The target is a bacterial PadR family transcriptional regulator.

Target sequence: MIRDFFLGFIRIHVLHHAAEHPVYGLSLIEELRRHGYALSPGTLYPILHGLAEAGYLRLEKRVVGGRVRKYYTSTARGRRALAAARTQITELVREVLGPPPQPSSPPLPSRPASRGVRGRRYRRGATRR

Starting binder sequence: MNFFERMFEAFFAEAFEVARRKGSEEAIRELERYYREDKAELDRLIRKLRNAPEEEQESTAMELLEHLMRVASQLLKVMDRLN

Computed backbone of the complex, before any changes:
């Protein structure tokens, strides 16, 4: 669980920065360190490769100072994935801001849904249902 | 519990389970210290989100996700040392 979250969030971070400007591994490692955690090249480069292979990034090679450097830029697919992640963040915000579960049942929108469990929420340490 | 609280508790449950299985009292004490510190910051950020104006809600949610990322990185280091 922890590693899957870590790698998943790194992918979103990569897509975010690549959408703003071309990135390469050292600059991204420094950026992630500024957010409070270390990421080794052995972890980062497979993530970049996988994102490029899946079509979320485009690999570019440029000669800088007489050396070949790899840069990644976002694709339309990558930008769409980032937009989808931002929609999920909106849902997370809604979950936090929702009221605690209450005995009253306010009306649902005009299309009635099944009466599944509705945002029953407790602040902390409580059972979620 | 909201998503951030669920993930936070799940992260520490996994890390404590590994430390307990390895019999490392040093790691358990370290994880207990991390839990207290990281929980306080999580709770602060959740309060910040609940008090945030609409235009700051997304950025504050990103702060929460970044905090969970820092917690994940911290716990992975502990767990990796135990293997």
């Amino acid at each position: 669980m922890i590693r899957d979250f870590f790698l998943g969030f790194i992918r979103i971070h990569v897509l975010h920065h690549a959408a703003e400007h071309p990135v390469y591994g050292l600059s991204l490692i420094e950026e992630l360190r500024r957010h409070g955690y270390a990421l080794s090249p052995g972890t980062l480069y497979p993530i970049l490769h996988g994102l490029a292979e899946a079509g979320y990034l485009r690999l570019e090679k440029r000669v800088v100072g007489g050396r070949v450097r790899k840069y990644y830029t976002s694709t339309a697919r990558g930008r769409r994935a980032l937009a989808a992640a931002r929609t999920q963040i909106t849902e997370l915000v809604r979950e936090v801001l929702g009221p605690p579960p209450q005995p009253s049942s306010p009306p649902l929108p005009s299309r009635p849904a099944s009466r599944g469990v509705r945002g029953r929420r407790y602040r902390r340490g409580a059972t979620r249902r | 519990m909201n998503f951030f609280e669920r993930m936070f508790e799940a992260f520490f449950a996994e890390a404590f389970e590994v430390a307990r299985r390895k019999g490392s009292e040093e790691a358990i004490r370290e994880l207990e210290r991390y839990y207290r510190e990281d929980k306080a910051e999580l709770d602060r950020l959740i309060r910040k989100l609940r008090n945030a104006p609409e235009e700051e809600q997304e950025s504050t949610a990103m702060e929460l996700l970044e905090h969970l990322m820092r917690v994940a990185s911290q716990l992975l280091k502990v767990m990796d040392r135990l293997n």

All structures here are predicted, and the effect of each sequence change is inferred from those predictions rather than measured.

## Mutant 1: E14D, R50W, L76F

E14D, R50W and L76F together score far below the starting design. The shorter D14 still touches target I2 but loses the hydrogen bond to its backbone. W50 lies against target V96 and L97 as the arginine does, without the hydrogen bond to the V96 backbone. F76 keeps only target R3, where leucine also reaches I2 and F6. Any of these losses could matter. The start remains the baseline, the best design so far, which each mutant is built on and must beat for its mutations to be kept.

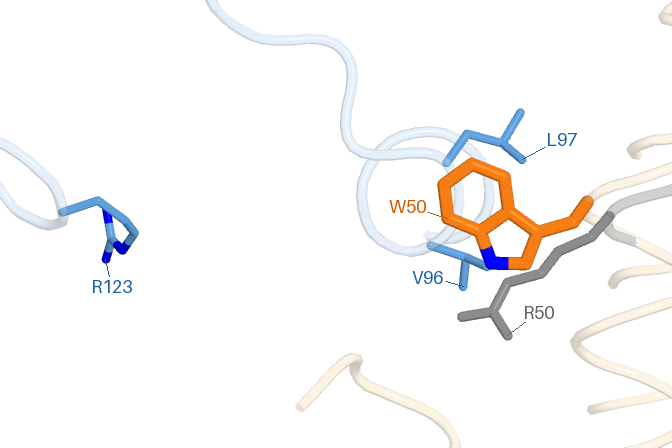
R50W beside target V96, L97 and R123, with the old side chain in gray, the new one in orange and target residues in blue. Only one of the repeated predictions is pictured each time, with dashes for its possible hydrogen bonds; the description keeps to bonds found in a majority of the models.

## Mutant 2: E5S, M7R, Q57H

The combination of E5S, M7R and Q57H is predicted to be harmless, with no real gain either. Binder position 5 has no stable contact before or after, and H57 takes over the glutamine's packing against target V93 and L97. R7 only grazes target M1 and F5, which suggests that the methionine's firmer contact with M1 is dispensable. The baseline stays.

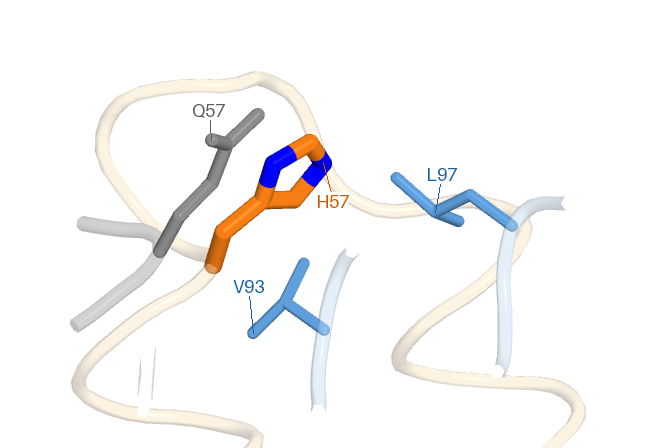
Q57H next to target V93 and L97.

## Mutant 3: M1K, L76P

With M1K and L76P, the binder ranks worse than the baseline. Its first residue just brushes target E95 either way. P76, however, gives up the leucine's packing on target I2, R3 and F6, and the salt bridge from binder D80 to target R3 disappears. Proline lacks a backbone NH and tends to disrupt helices, so this change in helix 3 is the likelier cause.

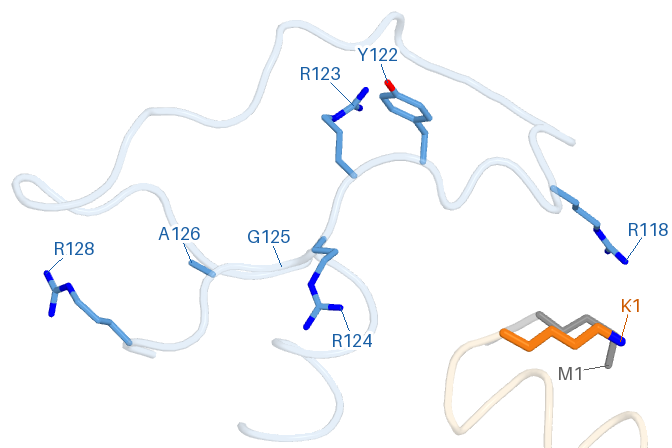
M1K with target residues including R118, Y122, R123 and R128.

## Mutant 4: M62V, S73Y

Pairing M62V with S73Y is predicted to strengthen binding. Where serine touches only target F6, Y73 packs against both F6 and Y37 and forms a hydrogen bond to the backbone of target A38. Tyrosine suits such a spot, offering a ring to aromatic neighbours and a hydroxyl to an exposed backbone. V62 withdraws from target F9 and keeps only a light touch on I89, and binder E66 also leaves F9. The tyrosine probably supplies the gain, though it is not tested alone. Both mutations enter the baseline.

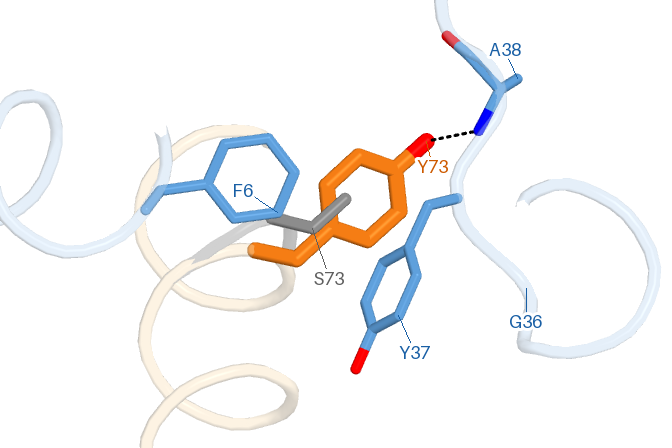
S73Y among target F6, G36, Y37 and A38.

## Mutant 5: R70S, A72E, L75I

R70S, A72E and L75I score far below the new baseline. The complex cannot be modelled with confidence, so there are no new contacts to interpret. In the baseline, R70 skims target Y37, L75 rests on target I2, and A72 sits close to target I2, F5 and F6. Pushing a charged glutamate into that hydrophobic cluster is a plausible reason for the drop.

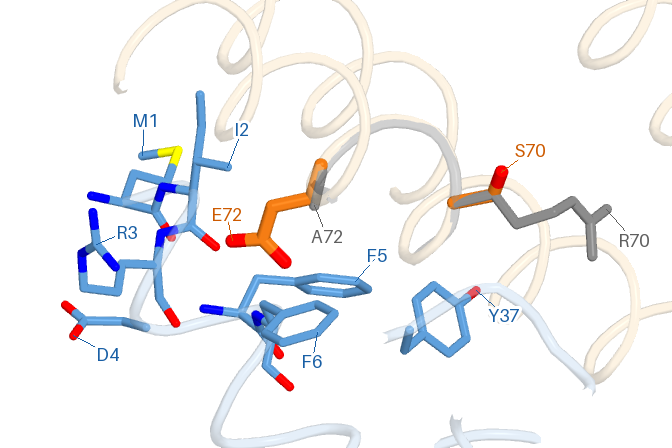
A72E and R70S laid onto the earlier design's pose, near target I2, F5, F6 and Y37.

## Mutant 6: L49I, Y73L

Introducing L49I and Y73L is predicted to weaken binding sharply. I49 meets target V93 and V96 just as leucine does. L73 still packs on target F6 and Y37 but cannot make the hydrogen bond to A38. That loss may be the problem, although a beta-branched isoleucine could also sit less comfortably in helix 2. New contacts from binder R50 to the target V96 backbone and from binder L65 to target F5 do not make up the difference.

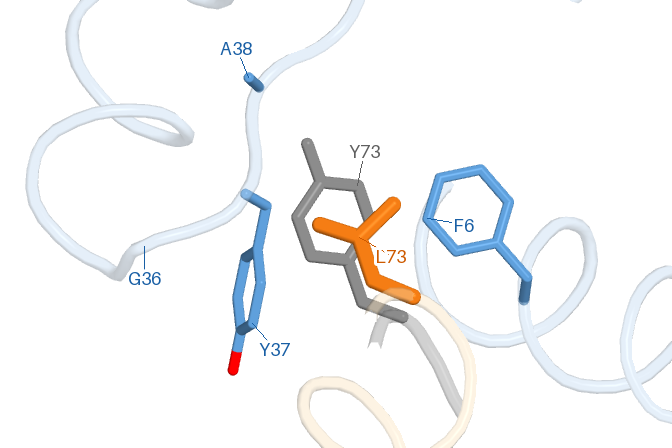
Y73L with target F6, G36, Y37 and A38.

## Mutant 7: M7T, E14R, L49V

The mutant carrying M7T, E14R and L49V ranks worse. T7 lets go of target M1, and R14 stays on target I2 but loses the backbone hydrogen bond, as expected when an acceptor is swapped for a donor. V49 contacts target V96 and L97 instead of V93 and V96. Since mutant 2 tolerates a weaker contact at position 7, positions 14 and 49 are the stronger suspects.

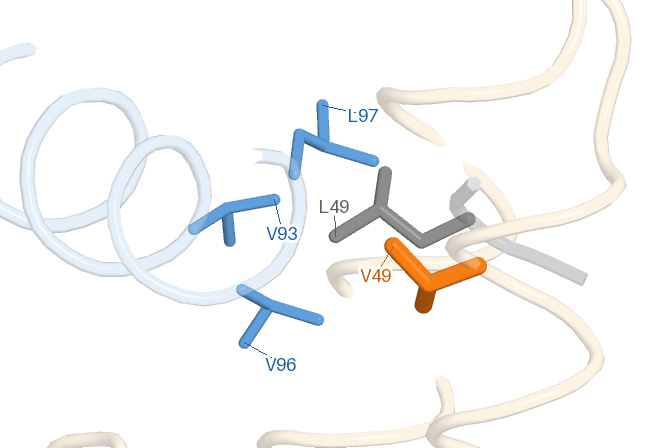
L49V against target V93, V96 and L97.

## Mutant 8: F3W, M7I, A61G

F3W, M7I and A61G together score above the baseline. W3 keeps the phenylalanine's packing on target L92 and its backbone hydrogen bond to target E95. I7 has only slight contact with target M1, and position 61 remains at the fringe of target I89 and V93. Binder R50 loses target L97, and binder Q57 loses target V93. The contacts do not explain the improvement, though the larger ring at position 3 might cover the target better. All three mutations are carried forward.

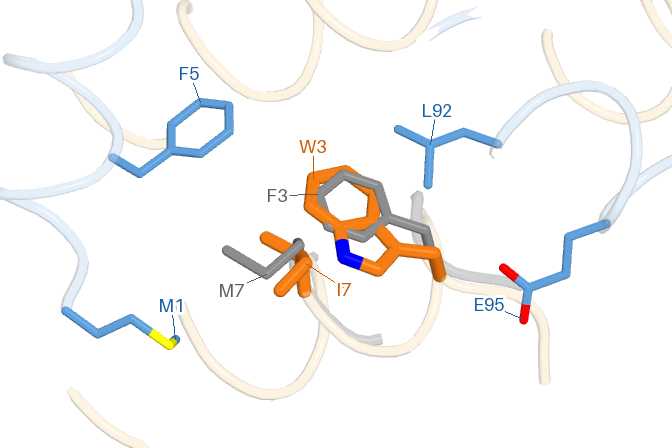
F3W and M7I near target M1, F5, L92 and E95.

## Mutant 9: L49A, R70M

Combining L49A with R70M is predicted to be very harmful. Alanine hardly reaches target V93, V96 and L97, whereas leucine packs firmly on the two valines. M70 gains a hydrogen bond to target Y37 through its backbone, and binder Q57 returns to target V93. The likeliest reading is that removing the leucine leaves a hydrophobic patch poorly covered.

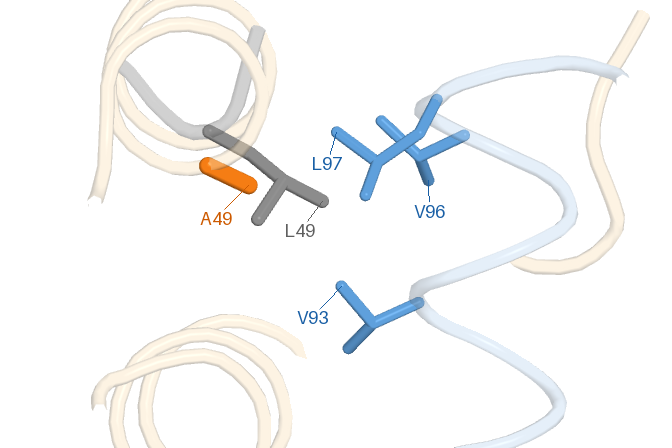
L49A facing target V93, V96 and L97.

## Mutant 10: L49I, Y73F, L75M

With L49I, Y73F and L75M, the design ranks far worse. I49 keeps target V93 and V96, and M75 keeps target I2. F73 packs on target F6, Y37 and A38, but without a hydroxyl it loses the hydrogen bond to A38. Binder E14 also loses a hydrogen bond that it makes to the target M1 backbone in this baseline. The tyrosine hydroxyl may well matter, but this mutant shares L49I with mutant 6, so the two effects cannot be separated.

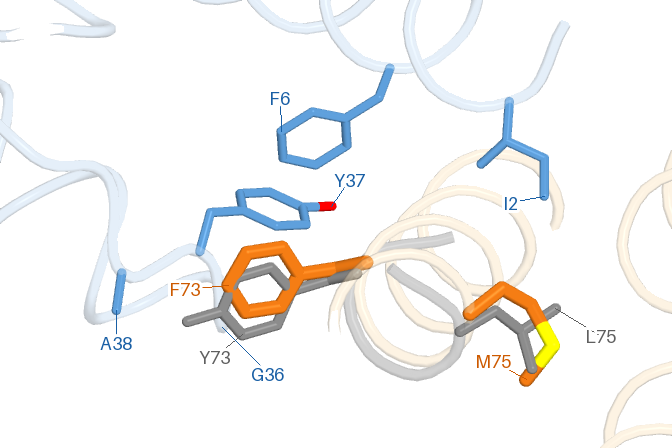
Y73F and L75M, with the old binder laid onto the new pose, beside target I2, F6, Y37 and A38.

## Mutant 11: G61A, Y73S

G61A and Y73S, both returns to starting residues, score below the baseline. Position 61 only grazes target I89 and V93 with either residue. S73 is left with a faint contact to target F6, losing both the packing on Y37 and the hydrogen bond to A38, and binder E14 again releases the target M1 backbone. This supports a role for Y73 with L49 intact, although the glycine may contribute too.

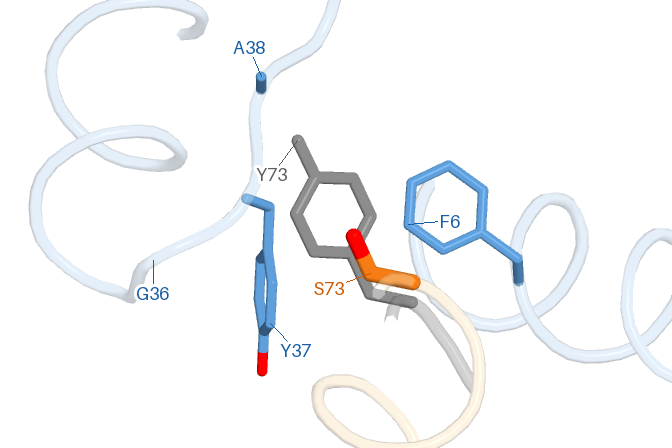
Y73S next to target F6, G36, Y37 and A38.

## Mutant 12: E14L, Y73R

Together, E14L and Y73R are predicted to weaken binding greatly. L14 packs on target I2 but cannot accept hydrogen bonds from the backbone of target M1 and I2, and binder M79 loses its contact with I2. R73 makes only glancing contacts with target F6, G36, Y37 and A38. A flexible, charged chain is probably a poor substitute for a ring here, and both mutations remove bonds to the target backbone.

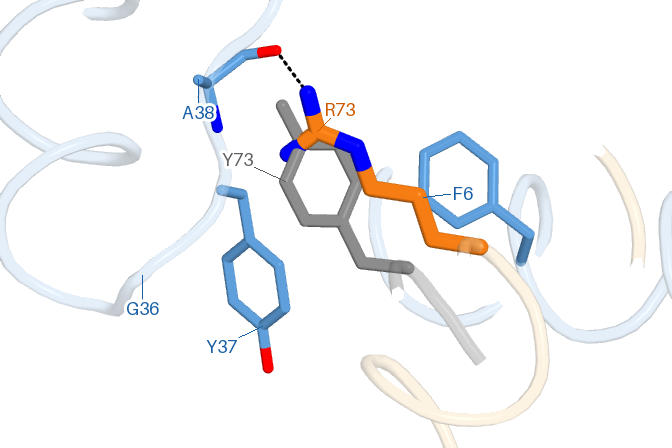
Y73R among target F6, G36, Y37 and A38.

## Mutant 13: R50K, G61L

The R50K and G61L mutant scores far below the baseline. On contacts alone it looks richer: K50 touches target L97 as well as V96, L61 packs on target I89 and V93, and binder R70 engages target Y37 more closely. Those contacts do not account for the drop. One possibility is that leucine is too bulky for a spot where glycine or alanine lets helix 3 lie close to the target.

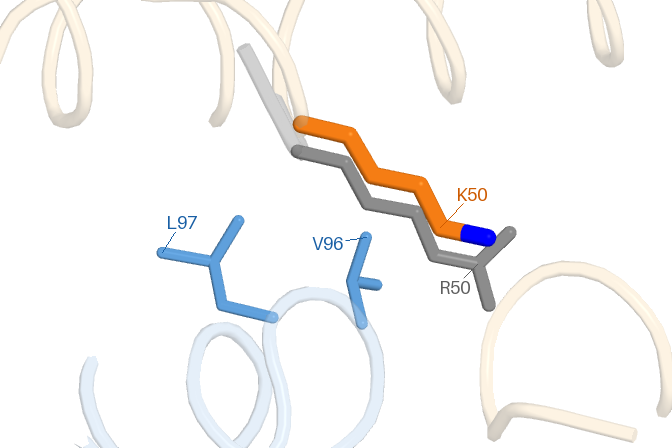
R50K beside target V96 and L97.

## Mutant 14: R6E, M69H

R6E with M69H is predicted to be strongly harmful. E6 loses the arginine's salt bridge to target E95 and brings a like charge to that area. H69 keeps the methionine's packing on target F6, F9, I10 and Y37, and adds hydrogen bonds to Y37 and the F6 backbone. The charge reversal is an obvious candidate, but burying a polar ring among hydrophobic residues could also cost more than those bonds return.

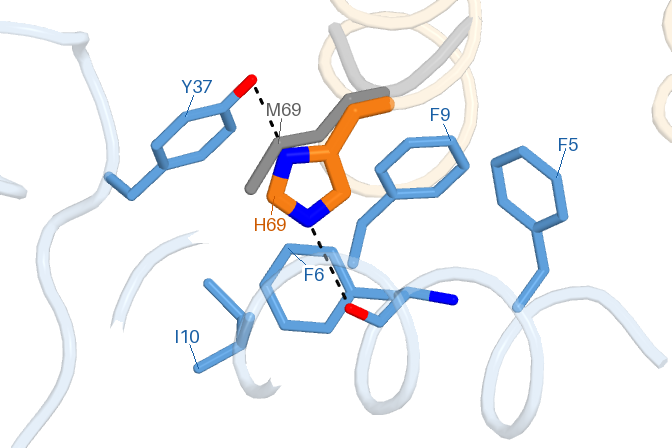
M69H surrounded by target F5, F6, F9, I10 and Y37.

## Mutant 15: M1K, L49F

M1K plus L49F ranks far worse. K1 loses what is only a marginal contact with target E95. F49 leaves target V96 and packs on V93, R94 and L97, and the binder shifts on the target. Binder N2 and W3 lose their interactions with target E95, while binder F4 leaves target L92 and picks up V93 and L97. The ring seems too large for the leucine's place, displacing the start of the binder as well.

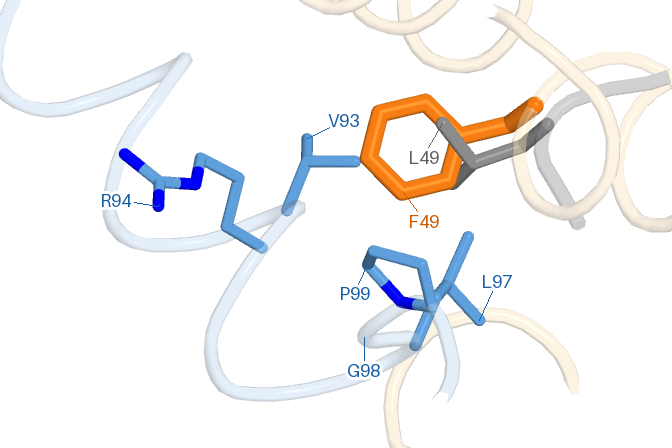
L49F, with the old binder laid onto the new pose, near target V93, R94 and L97.

## Mutant 16: L49F, R50A

L49F and R50A together score far below the baseline. F49 again lies on target V93, R94 and L97, while A50 gives up target V96. Target E95 loses its contact with binder N2, its hydrogen bond with the W3 backbone and its salt bridge with R6. Seeing similar damage with a different partner mutation points toward the phenylalanine as the common cause.

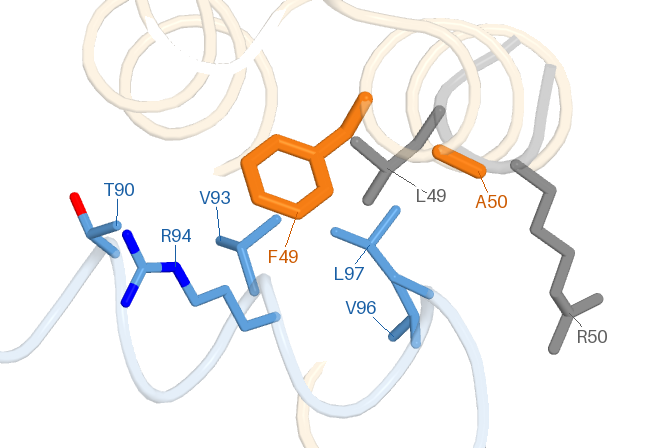
L49F and R50A with target T90, V93, R94, V96 and L97.

## Mutant 17: M69L, A72F

Making M69L and A72F is predicted to weaken binding substantially. L69 retains target F6, F9 and Y37 but not I10. F72 presses on target F5 and F6, which alanine only brushes, and binder Y73 loses its packing on target Y37. The added ring may crowd the aromatic cluster and unseat the tyrosine. Along with mutant 5, this suggests that position 72 has little room to spare.

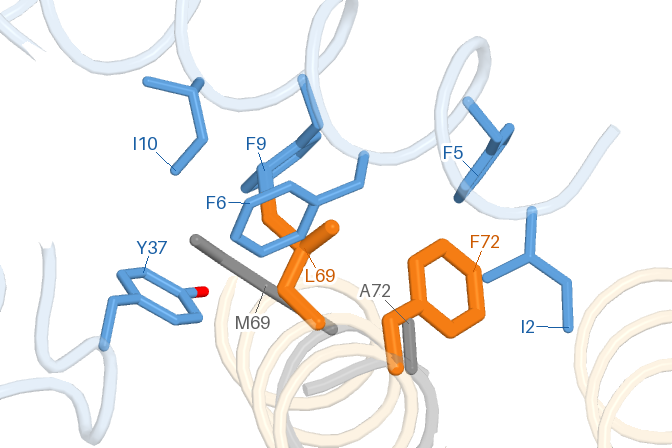
M69L and A72F against target I2, F5, F6, F9, I10 and Y37.

## Mutant 18: I7K, M69A

I7K and M69A are predicted to be helpful as a pair. K7 has no lasting contact with the target, and A69 keeps only target F9, giving up F6, I10 and Y37. Binder E14 also loses its bond to the target M1 backbone. In exchange, binder E66 packs on target F9 and binder R70 on target Y37. A smaller residue at 69 may let helix 3 settle closer, and lysine may suit an exposed position 7, but neither is tested alone. Both join the baseline.

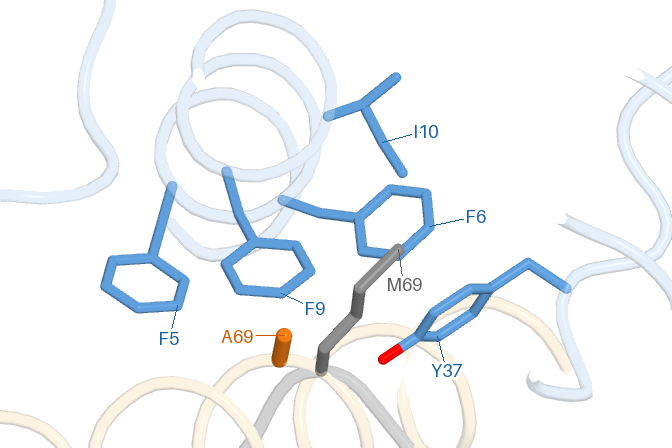
M69A facing target F5, F6, F9, I10 and Y37.

## Mutant 19: W3Y, A15I, A69V

With W3Y, A15I and A69V, the design scores about level with the baseline. Y3 preserves the packing on target L92 and the backbone bond to E95, and position 15 stays at the edge of target I2. V69 reaches target F5, F6 and Y37 in addition to F9, and binder L49 and R50 gain contacts with target L97 and V96, respectively. Against that, binder E66 loses target F9 and binder D80 loses its salt bridge to target R3. The changes may simply cancel, and none is kept.

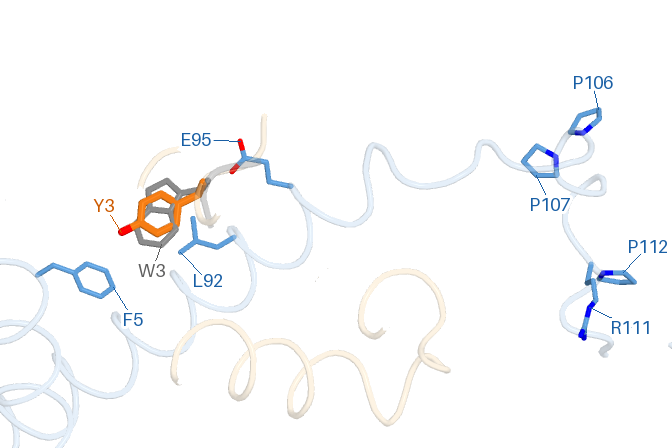
W3Y with target residues including F5, L92 and E95.

## What this target wants

The best design is mutant 18, which ranks far better than the start and has a confidently predicted interface. Relative to the start, it carries F3W, M7K, A61G, M62V, M69A and S73Y.

Final binder sequence: MNWFERKFEAFFAEAFEVARRKGSEEAIRELERYYREDKAELDRLIRKLRNAPEEEQESTGVELLEHLARVAYQLLKVMDRLN

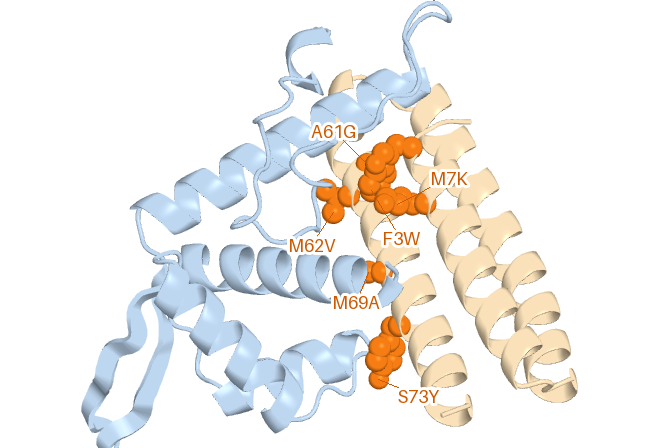
The whole final complex, with the target in pale blue, the binder in pale orange and side chains that differ from the start as orange spheres.

Because every mutant combines mutations, preferences at single positions are inferences. Around target I2, F5, F6, F9 and Y37, the predictions favor a hydrophobic face on helix 3, with L68, L75 and L76 alongside small residues: alanine at 72, and alanine or perhaps valine at 69. They favor tyrosine at 73, which both packs on the aromatic residues and bonds to the target A38 backbone. From helix 1, F11 adds packing and E14 supplies an acceptor for the target I2 backbone.

Around target I89, L92, V93 and V96, the predictions favor leucine at binder position 49, since every mutant that replaces it ranks worse. Aromatic residues at 3 and 4 cover target L92, L65 covers target I89, and position 61 appears best kept tiny. The best design also retains R50 against target V96 and salt bridges from binder R6, E58 and D80 to target E95, R86 and R3, respectively. Position 7 is comparatively forgiving.

The changes to avoid, on these predictions, are bulk at 49, 61 or 72, an acid at 6 or 72, proline at 76, and losing the backbone hydrogen bonds made by E14 and Y73. Extra contacts alone are a poor guide here, as the favored designs seem to owe more to side chains that fit the space available.